# Substitutions in a nanobody against a DsrE/DsrF-like protein

The target is a DsrE/DsrF-like family protein from Cytophagales.

Target sequence: MKRSFLLTLFLIFGLGATWAQNNKTKQHKVVIQLTTPDTAAYRALSKQLNNLISVWKDADVVVVVHNKGINMLKKNTSNVSEEIKQLSGRGVKFLACEFTMQQQKLTKEDMLEGIFYTPYGLIEIITRQENGYHYLKGGF

Starting nanobody, numbered sequentially along the chain: QVQLVESGGALVQPGGSLRLSCAASGFTSRITVVRWYRQAPGKEREWVAGMIVSDDRKSYEDSVKGRFTISRDDARNTVYLQMNSLKPEDTAVYYCNVNARDSYWGQGTQVTVSS

This is the structural model for those sequences.
């Protein structure tokens, strides 16, 4: 009686919750690499990200910024700081490469708030793809 | 219906510690990012800390780095902000923010750091 009752509760609760969440949260997973210093590419990427999350509202989107693309995430060089705030608020994850920051003598004080960090941008991109993320080149 | 309820705000002396909690309920979409914001009297709301849920990657505003720690308990759907070495400048209403399909906010909890 107890064991049968407990199993029934677990199955009903677990199946119902899992099914609803899985059906509603089926995710497209995308990792985007940005390396260019071209600020027009930052605006193009911002528009592309808005389109992407408008079509797939629950998409798992990671933007890895390294090399000269770091200028997209710096306070004093970004032409899209408001767009990044809005996209971040909708769940897009912007990751700045710490190795790039070290090479350019940047600290986290120089960076936009609300972003995240990765030790090595290239490794992040590879690791994301190994975990089922589709790769896209950001911007142009 | 999605709910975020902050608690743990209090009056503390400079140098003191507090732990804020944010209990999340009613989410049907995957939670992807959790954040803490704060708003001091007469100032804009500012970001304090954030965490990517999938890999526990954390990020902090410069003025709180080394003093504040964001964390979570997945079993309880609760996000925490451990605040150490509190300063009068940390006085603010603290808000929990959670991303899933949309962005959701709690009601806020008051932290006052005063002699």
């Amino acid at each position: 009686m107890k064991r049968s009752f407990l199993l029934t509760l677990f199955l009903i609760f677990g199946l119902g919750a899992t099914w609803a969440q899985n059906n509603k949260t089926k995710q497209h997973k995308v990792v985007i690499q940005l390396t260019t210093p071209d600020t027009a590419a930052y605006r193009a990427l911002s528009k592309q990200l808005n389109n992407l999350i408008s079509v797939w509202k629950d998409a798992d989107v990671v933007v890895v910024v390294h090399n000269k693309g770091i200028n997209m995430l710096k306070k004093n060089t970004s032409n899209v700081s408001e767009e990044i705030k809005q996209l971040s608020g909708r769940g897009v994850k912007f990751l700045a490469c710490e190795f790039t920051m070290q090479q350019q003598k940047l600290t986290k004080e120089d960076m936009l708030e609300g972003i995240f960090y990765t030790p090595y941008g290239l490794i992040e991109i590879i690791t994301r793809q190994e975990n089922g993320y589709h790769y896209l080149k950001g911007g142009f | 219906q999605v709910q975020l309820v902050e608690s743990g705000g209090a009056l503390v002396q400079p140098g003191g510690s507090l732990r804020l909690s944010c209990a999340a309920s009613g989410f049907t979409s995957r939670i992807t990012v959790v954040r803490w914001y704060r708003q001091a009297p007469g100032k804009e709301r500012e970001w304090v800390a954030g965490m990517i849920v999938s890999d526990d990657r954390k990020s902090y505003e410069d003025s709180v780095k080394g003093r504040f720690t964001i964390s979570r308990d997945d079993a309880r759907n609760t996000v925490y902000l451990q605040m150490n070495s509190l300063k009068p400048e940390d006085t603010a209403v603290y808000y929990c923010n959670v991303n899933a399909r949309d962005s959701y906010w709690g009601q806020g909890t008051q932290v006052t750091v005063s002699s």

All structures and changes in binding here are computed predictions, not measurements.

## Ser59 to Leu

Changing Ser59 to Leu in CDR2 greatly reduces predicted binding. Serine hydrogen-bonds to the backbone of target Ile115 and rests against target Phe116. The candidate cannot be placed reliably, perhaps because leucine is bulkier and lacks a hydroxyl. Ser59 stays.

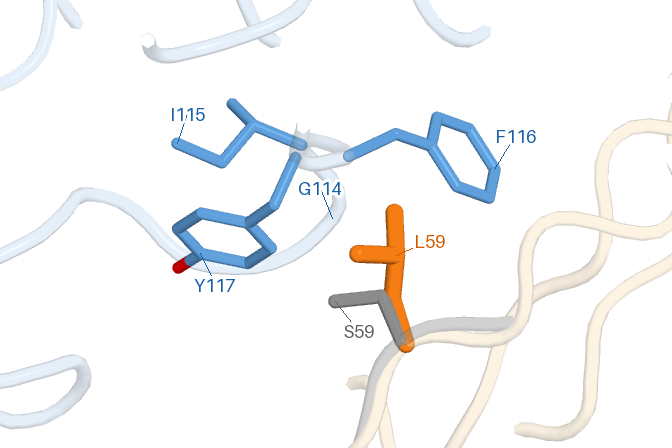
Ser59 to Leu, overlaid on the earlier pose near target Ile115 and Phe116, with the old side chain gray, the new one orange and target residues blue. Only one of the repeated predictions is pictured each time, with dashes for its possible hydrogen bonds; the text goes by what most predictions agree on, which may be fewer bonds.

## Arg35 to Tyr and Asn99 to Lys

With Arg35 to Tyr in CDR1 and Asn99 to Lys in CDR3, predicted binding is essentially unchanged. Tyrosine preserves arginine's hydrogen bond to the target's Ser88 backbone. Lysine gives up asparagine's bond to the target's Gly89 backbone but lies against Gly89 and Gly91, which may compensate. Neither substitution is kept.

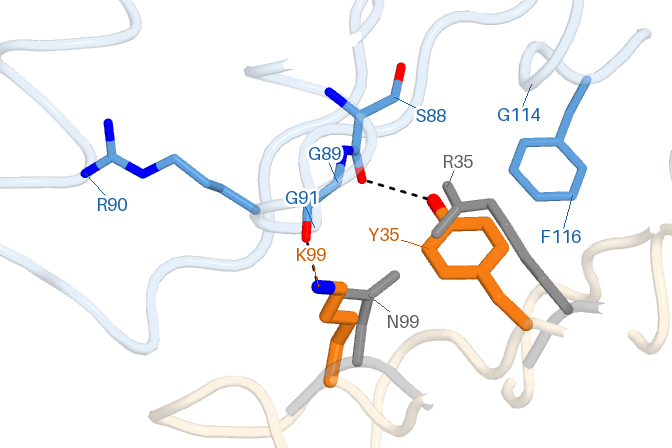
Arg35 to Tyr and Asn99 to Lys, with target Ser88, Gly89 and Gly91.

## Ser29 to Thr and Ser59 to Tyr

Pairing Ser29 to Thr in CDR1 with Ser59 to Tyr decreases predicted affinity. No dependable pose emerges. Ser29 has no stable target contact to lose, so the large ring at position 59 is the likelier cause. Both serines remain.

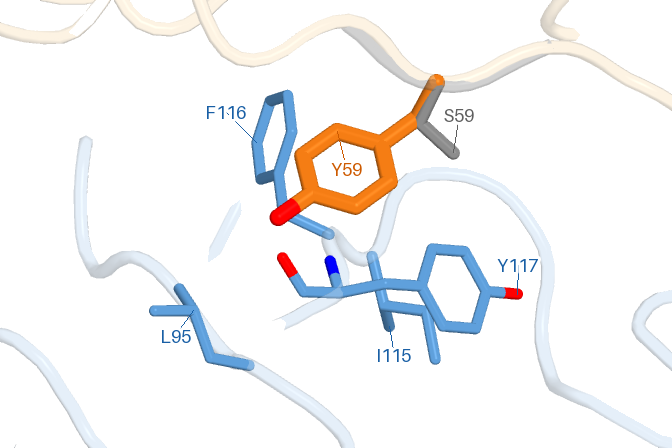
Ser59 to Tyr, overlaid on the earlier pose beside target Ile115, Phe116 and Tyr117.

## Ser29 to Gly and Arg30 to Gly

The predicted effect of Ser29 to Gly and Arg30 to Gly, both in CDR1, is neutral. Arg30's hydrogen bond to target Gln27 disappears and neither glycine makes a lasting contact, suggesting that this bond contributes little. The working design stays the same.

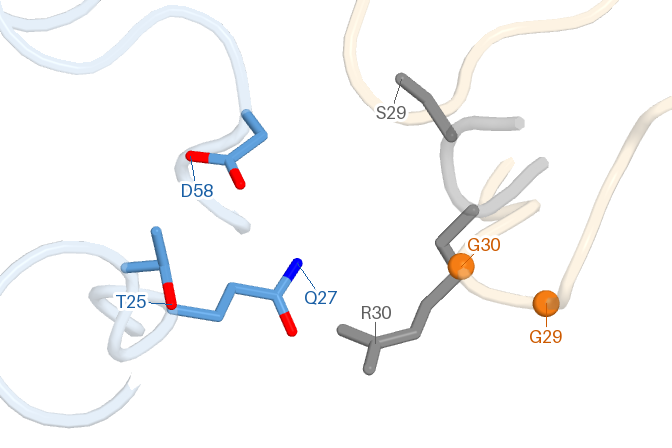
Ser29 to Gly and Arg30 to Gly, near target Thr25, Gln27 and Asp58.

## Phe27 to Ile

Phe27 to Ile in CDR1 leaves predicted binding about the same. Phenylalanine only grazes target Gln21, so little seems lost when isoleucine makes no persistent contact. Elsewhere, binder Asn99 gains a hydrogen bond to the target's Gly91 backbone. The substitution is not adopted.

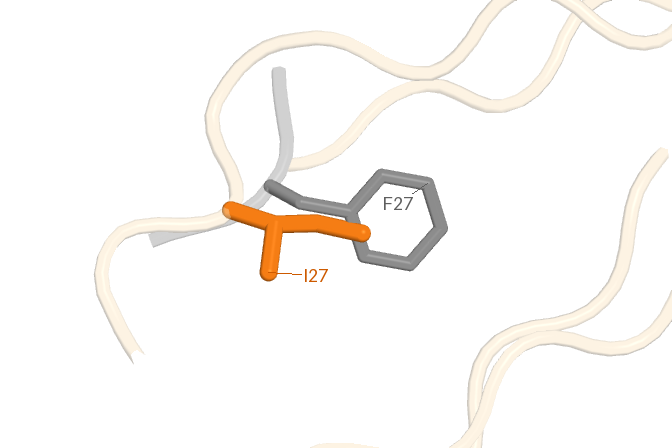
Phe27 to Ile, with no target residue near enough to draw.

## Asp56 to Gly and Arg57 to Ser

Predicted affinity decreases sharply with Asp56 to Gly and Arg57 to Ser in CDR2. Asp56 has no regular target partner, whereas Arg57 hydrogen-bonds to the target's Tyr117 backbone and forms a salt bridge with its Glu124. The candidate's placement is uncertain. Serine is probably too short to reach these partners, and glycine may also loosen the loop. Both are discarded.

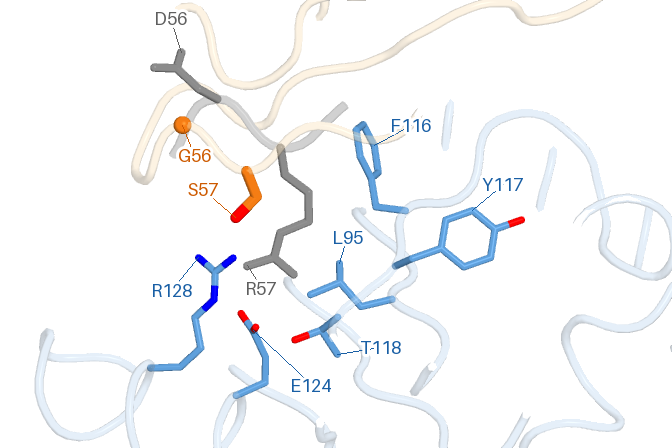
Asp56 to Gly and Arg57 to Ser, with target Tyr117, Glu124 and Arg128.

## Arg35 to Thr

Arg35 to Thr in CDR1 improves predicted binding. The hydrogen bond to the target's Ser88 backbone goes, and threonine finds no stable partner. However, binder Val33 now meets target Gly91, and binder Asn99 meets target Arg90. A shorter side chain may let these neighbours settle closer. This candidate becomes the working design.

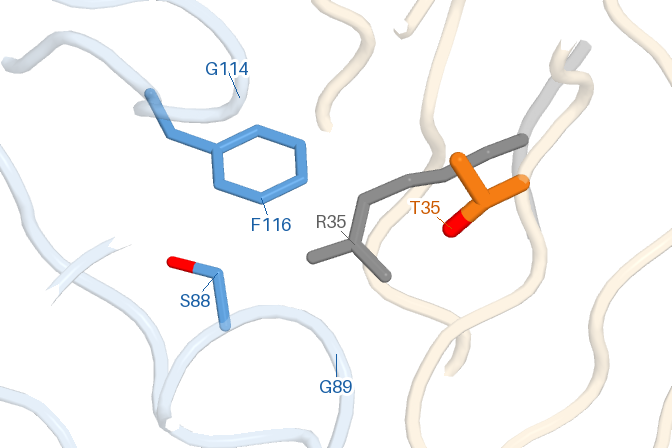
Arg35 to Thr, near target Ser88, Gly89 and Gly114.

## Val33 to Ala and Ser54 to Tyr

Val33 to Ala in CDR1 with Ser54 to Tyr in CDR2 has a strongly negative predicted effect. Valine sits against target Gly91 and Lys93, while serine just brushes target Arg128. Lost packing and crowding by tyrosine are both plausible, but there is no trustworthy new pose to inspect. Neither is retained.

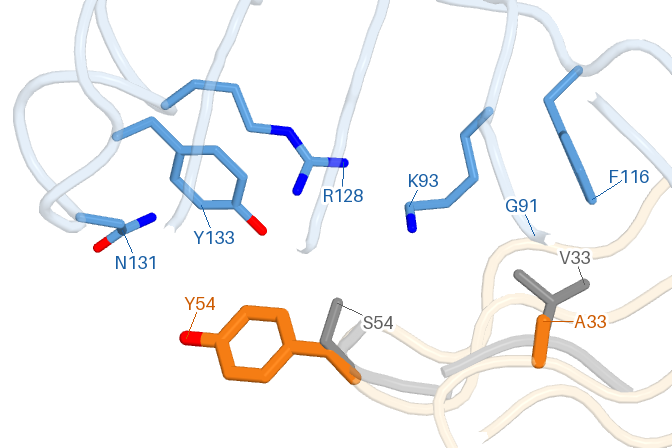
Val33 to Ala and Ser54 to Tyr, overlaid on the earlier pose with target Gly91, Lys93 and Arg128.

## Gly50 to Pro and Asn99 to His

Predicted binding is much reduced by Gly50 to Pro in CDR2 with Asn99 to His in CDR3. Gly50 lightly touches target Phe116, and Asn99 contacts target Arg90 and Gly91, hydrogen-bonding to the latter's backbone. The new arrangement is unresolved. Proline may distort the binder's backbone, or histidine may fit poorly. Both are dropped.

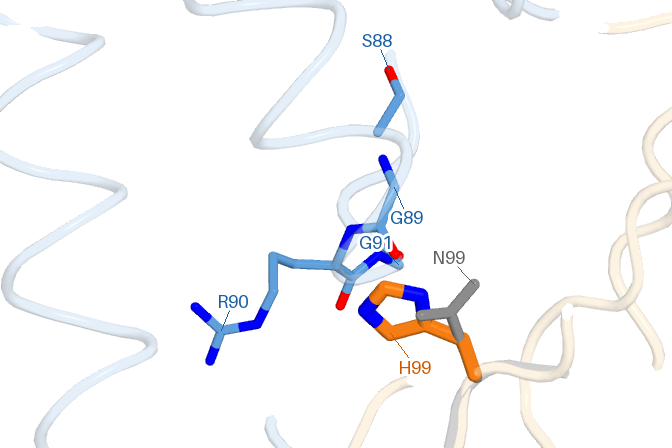
Asn99 to His, overlaid on the earlier pose beside target Gly89, Arg90 and Gly91.

## Ser59 to Glu

Ser59 to Glu causes a large decrease in predicted affinity. Again no reliable pose replaces the one in which serine meets target Ile115 and Phe116. Aliphatic, aromatic and acidic replacements all appear in poorer candidates, suggesting that this site suits a small hydrogen-bonding side chain. Serine is retained.

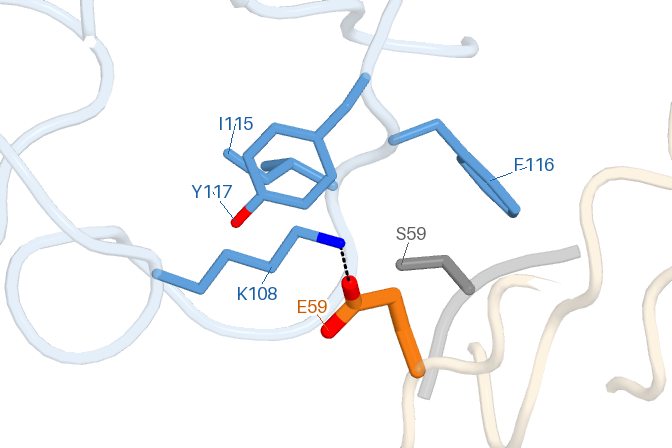
Ser59 to Glu, with target Lys108, Ile115 and Phe116.

## Thr32 to Lys and Lys58 to Thr

Thr32 to Lys in CDR1 with Lys58 to Thr in CDR2 greatly increases predicted affinity. Thr32 only skims target Gln27 and Lys93, but lysine reaches the backbone of target Lys57 and Ala59, where its amino group can donate hydrogen bonds to carbonyl oxygens. Binder position 58 hardly touches target Phe116 before or after.

Binder Ala24 also gains contact with target Trp19, and binder Arg30 loses its bond to target Gln27. The contacts point to Lys32, although neither substitution is tested alone. Both enter the working design.

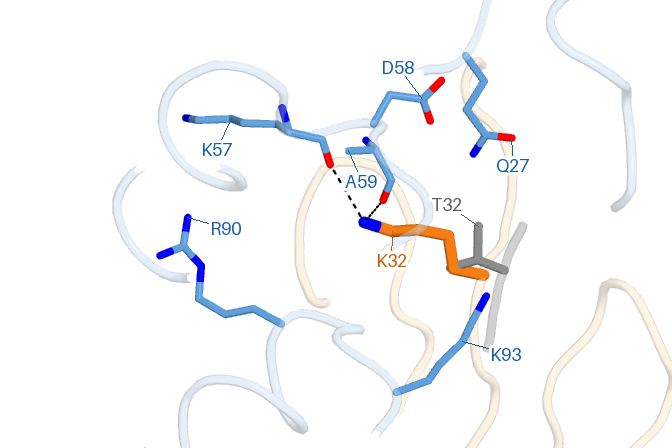
Thr32 to Lys, with target Lys57, Asp58 and Ala59.

## Thr35 to Arg

Changing Thr35 to Arg, its starting identity, has a positive predicted effect. Where threonine lacks a partner, arginine hydrogen-bonds to the target backbone, now at Gly114 instead of Ser88. Binder Lys32 adds a bond to the target's Arg90 backbone and contacts with its Asp58 and Gly91, while binder Ala24, Val34 and Asn77 leave target Trp19.

Since the opposite substitution is favored earlier, the preference here seems to depend on the surrounding sequence. Arg35 is carried forward.

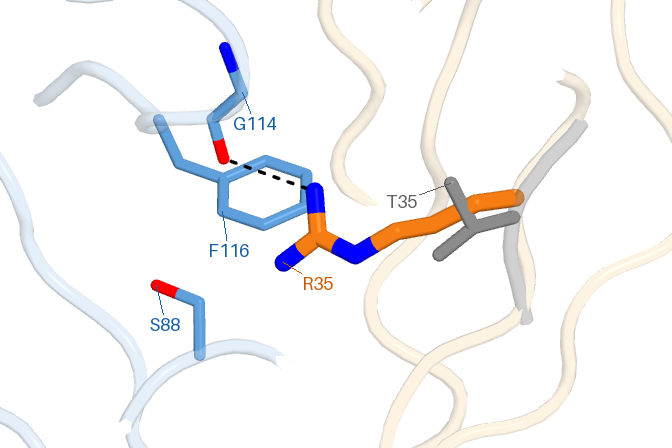
Thr35 to Arg, near target Ser88, Gly114 and Phe116.

## Val33 to Leu and Arg35 to Glu

Together, Val33 to Leu and Arg35 to Glu in CDR1 reduce predicted binding. Leucine keeps valine's contacts with target Lys93 and Phe116 and extends to Ser88 and Gly91. Glutamate, which cannot donate arginine's hydrogen bond, merely grazes target Gly114. Binder Asn99 also loses its bond to target Gly89, though binder Arg30 gains a salt bridge to target Asp58. The lost bonds may outweigh these gains. The pair is set aside.

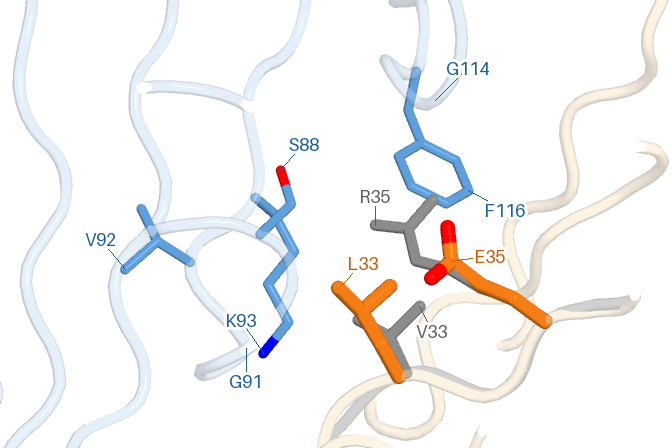
Val33 to Leu and Arg35 to Glu, with target Lys93, Gly114 and Phe116.

## Ala100 to Lys

With Ala100 to Lys in CDR3, predicted affinity decreases steeply. Alanine scarcely touches target Arg90 and Gly91, whereas lysine's backbone hydrogen-bonds to that of target Gly89. Binder Asn99 loses its own bond to Gly89, and binder Lys32 and Asp62 lose packing against target Asp58 and Glu109, respectively. Meanwhile, binder Arg30 forms a salt bridge with target Asp58, and binder Arg35 bonds to target Ser88. This mixed exchange does not explain so large a drop. Ala100 stays.

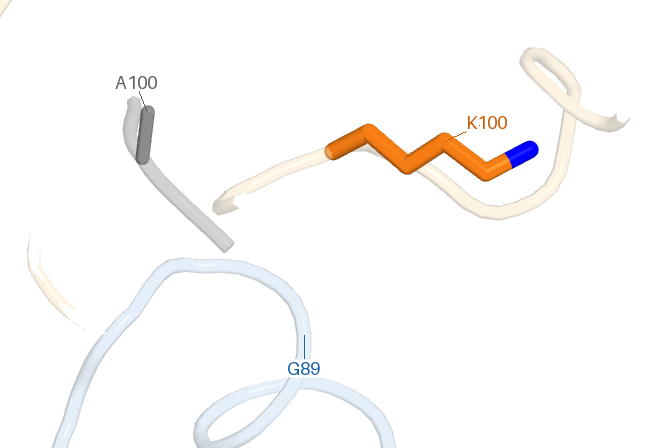
Ala100 to Lys beside target Gly89, with the earlier binder overlaid on the new pose.

## Arg57 to Tyr and Arg101 to Ala

The predicted effect of Arg57 to Tyr in CDR2 with Arg101 to Ala in CDR3 is negative. Tyrosine keeps the bond to the target's Tyr117 backbone and lies against Phe116 and Tyr117, but forfeits the salt bridge to target Glu124. Position 101 trades contact with target Lys57 and a salt bridge to target Asp58 for a hydrogen bond from its backbone to target Arg90. Binder Arg30 gains packing against target Asp58, while binder Asp62 loses it against target Glu109. The missing charge pairs are a likely cause, and both arginines remain.

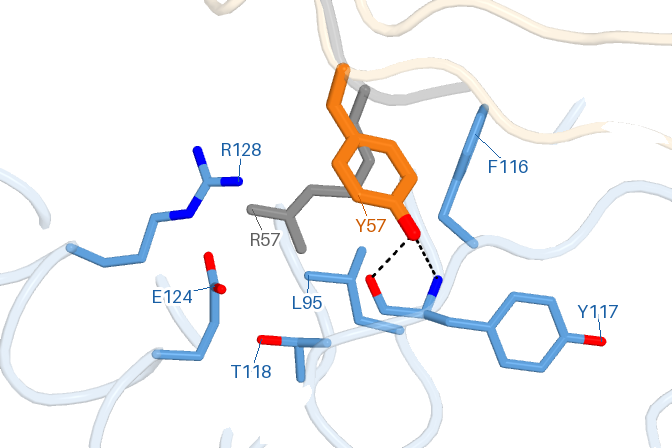
Arg57 to Tyr, with target Phe116, Tyr117 and Glu124.

## The final design and what the predictions favor

The best design overall carries Thr32 to Lys and Lys58 to Thr, with Arg35 restored. Its modelled interface is confident, and its predicted binding is greatly improved over the start.

Final sequence: QVQLVESGGALVQPGGSLRLSCAASGFTSRIKVVRWYRQAPGKEREWVAGMIVSDDRTSYEDSVKGRFTISRDDARNTVYLQMNSLKPEDTAVYYCNVNARDSYWGQGTQVTVSS

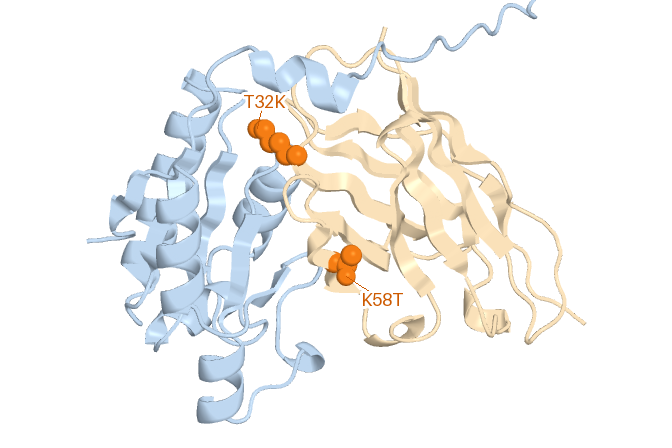
The final complex, with the target pale blue, the binder pale orange and the substituted binder side chains Lys32 and Thr58 as orange spheres.

The predictions favor side chains that hydrogen-bond to this target's exposed backbone. On the binder, that means a long donor, lysine, at position 32 (tested alongside Thr58) and a small serine at 59. Arginine is favored at 35 once Lys32 and Thr58 are present, and threonine without them. Arginines at 57 and 101 complement target Glu124 and Asp58, while binder Val33 and the untested Ile52 supply hydrophobic packing against target Lys93 and Phe116.

The predictions argue against larger residues at binder position 59 and lysine at 100. Paired substitutions also caution, less specifically, against removing the salt-bridging arginines, resizing Val33, or introducing glutamate at 35 or proline at 50. Binder positions 27, 29 and 30 appear more tolerant.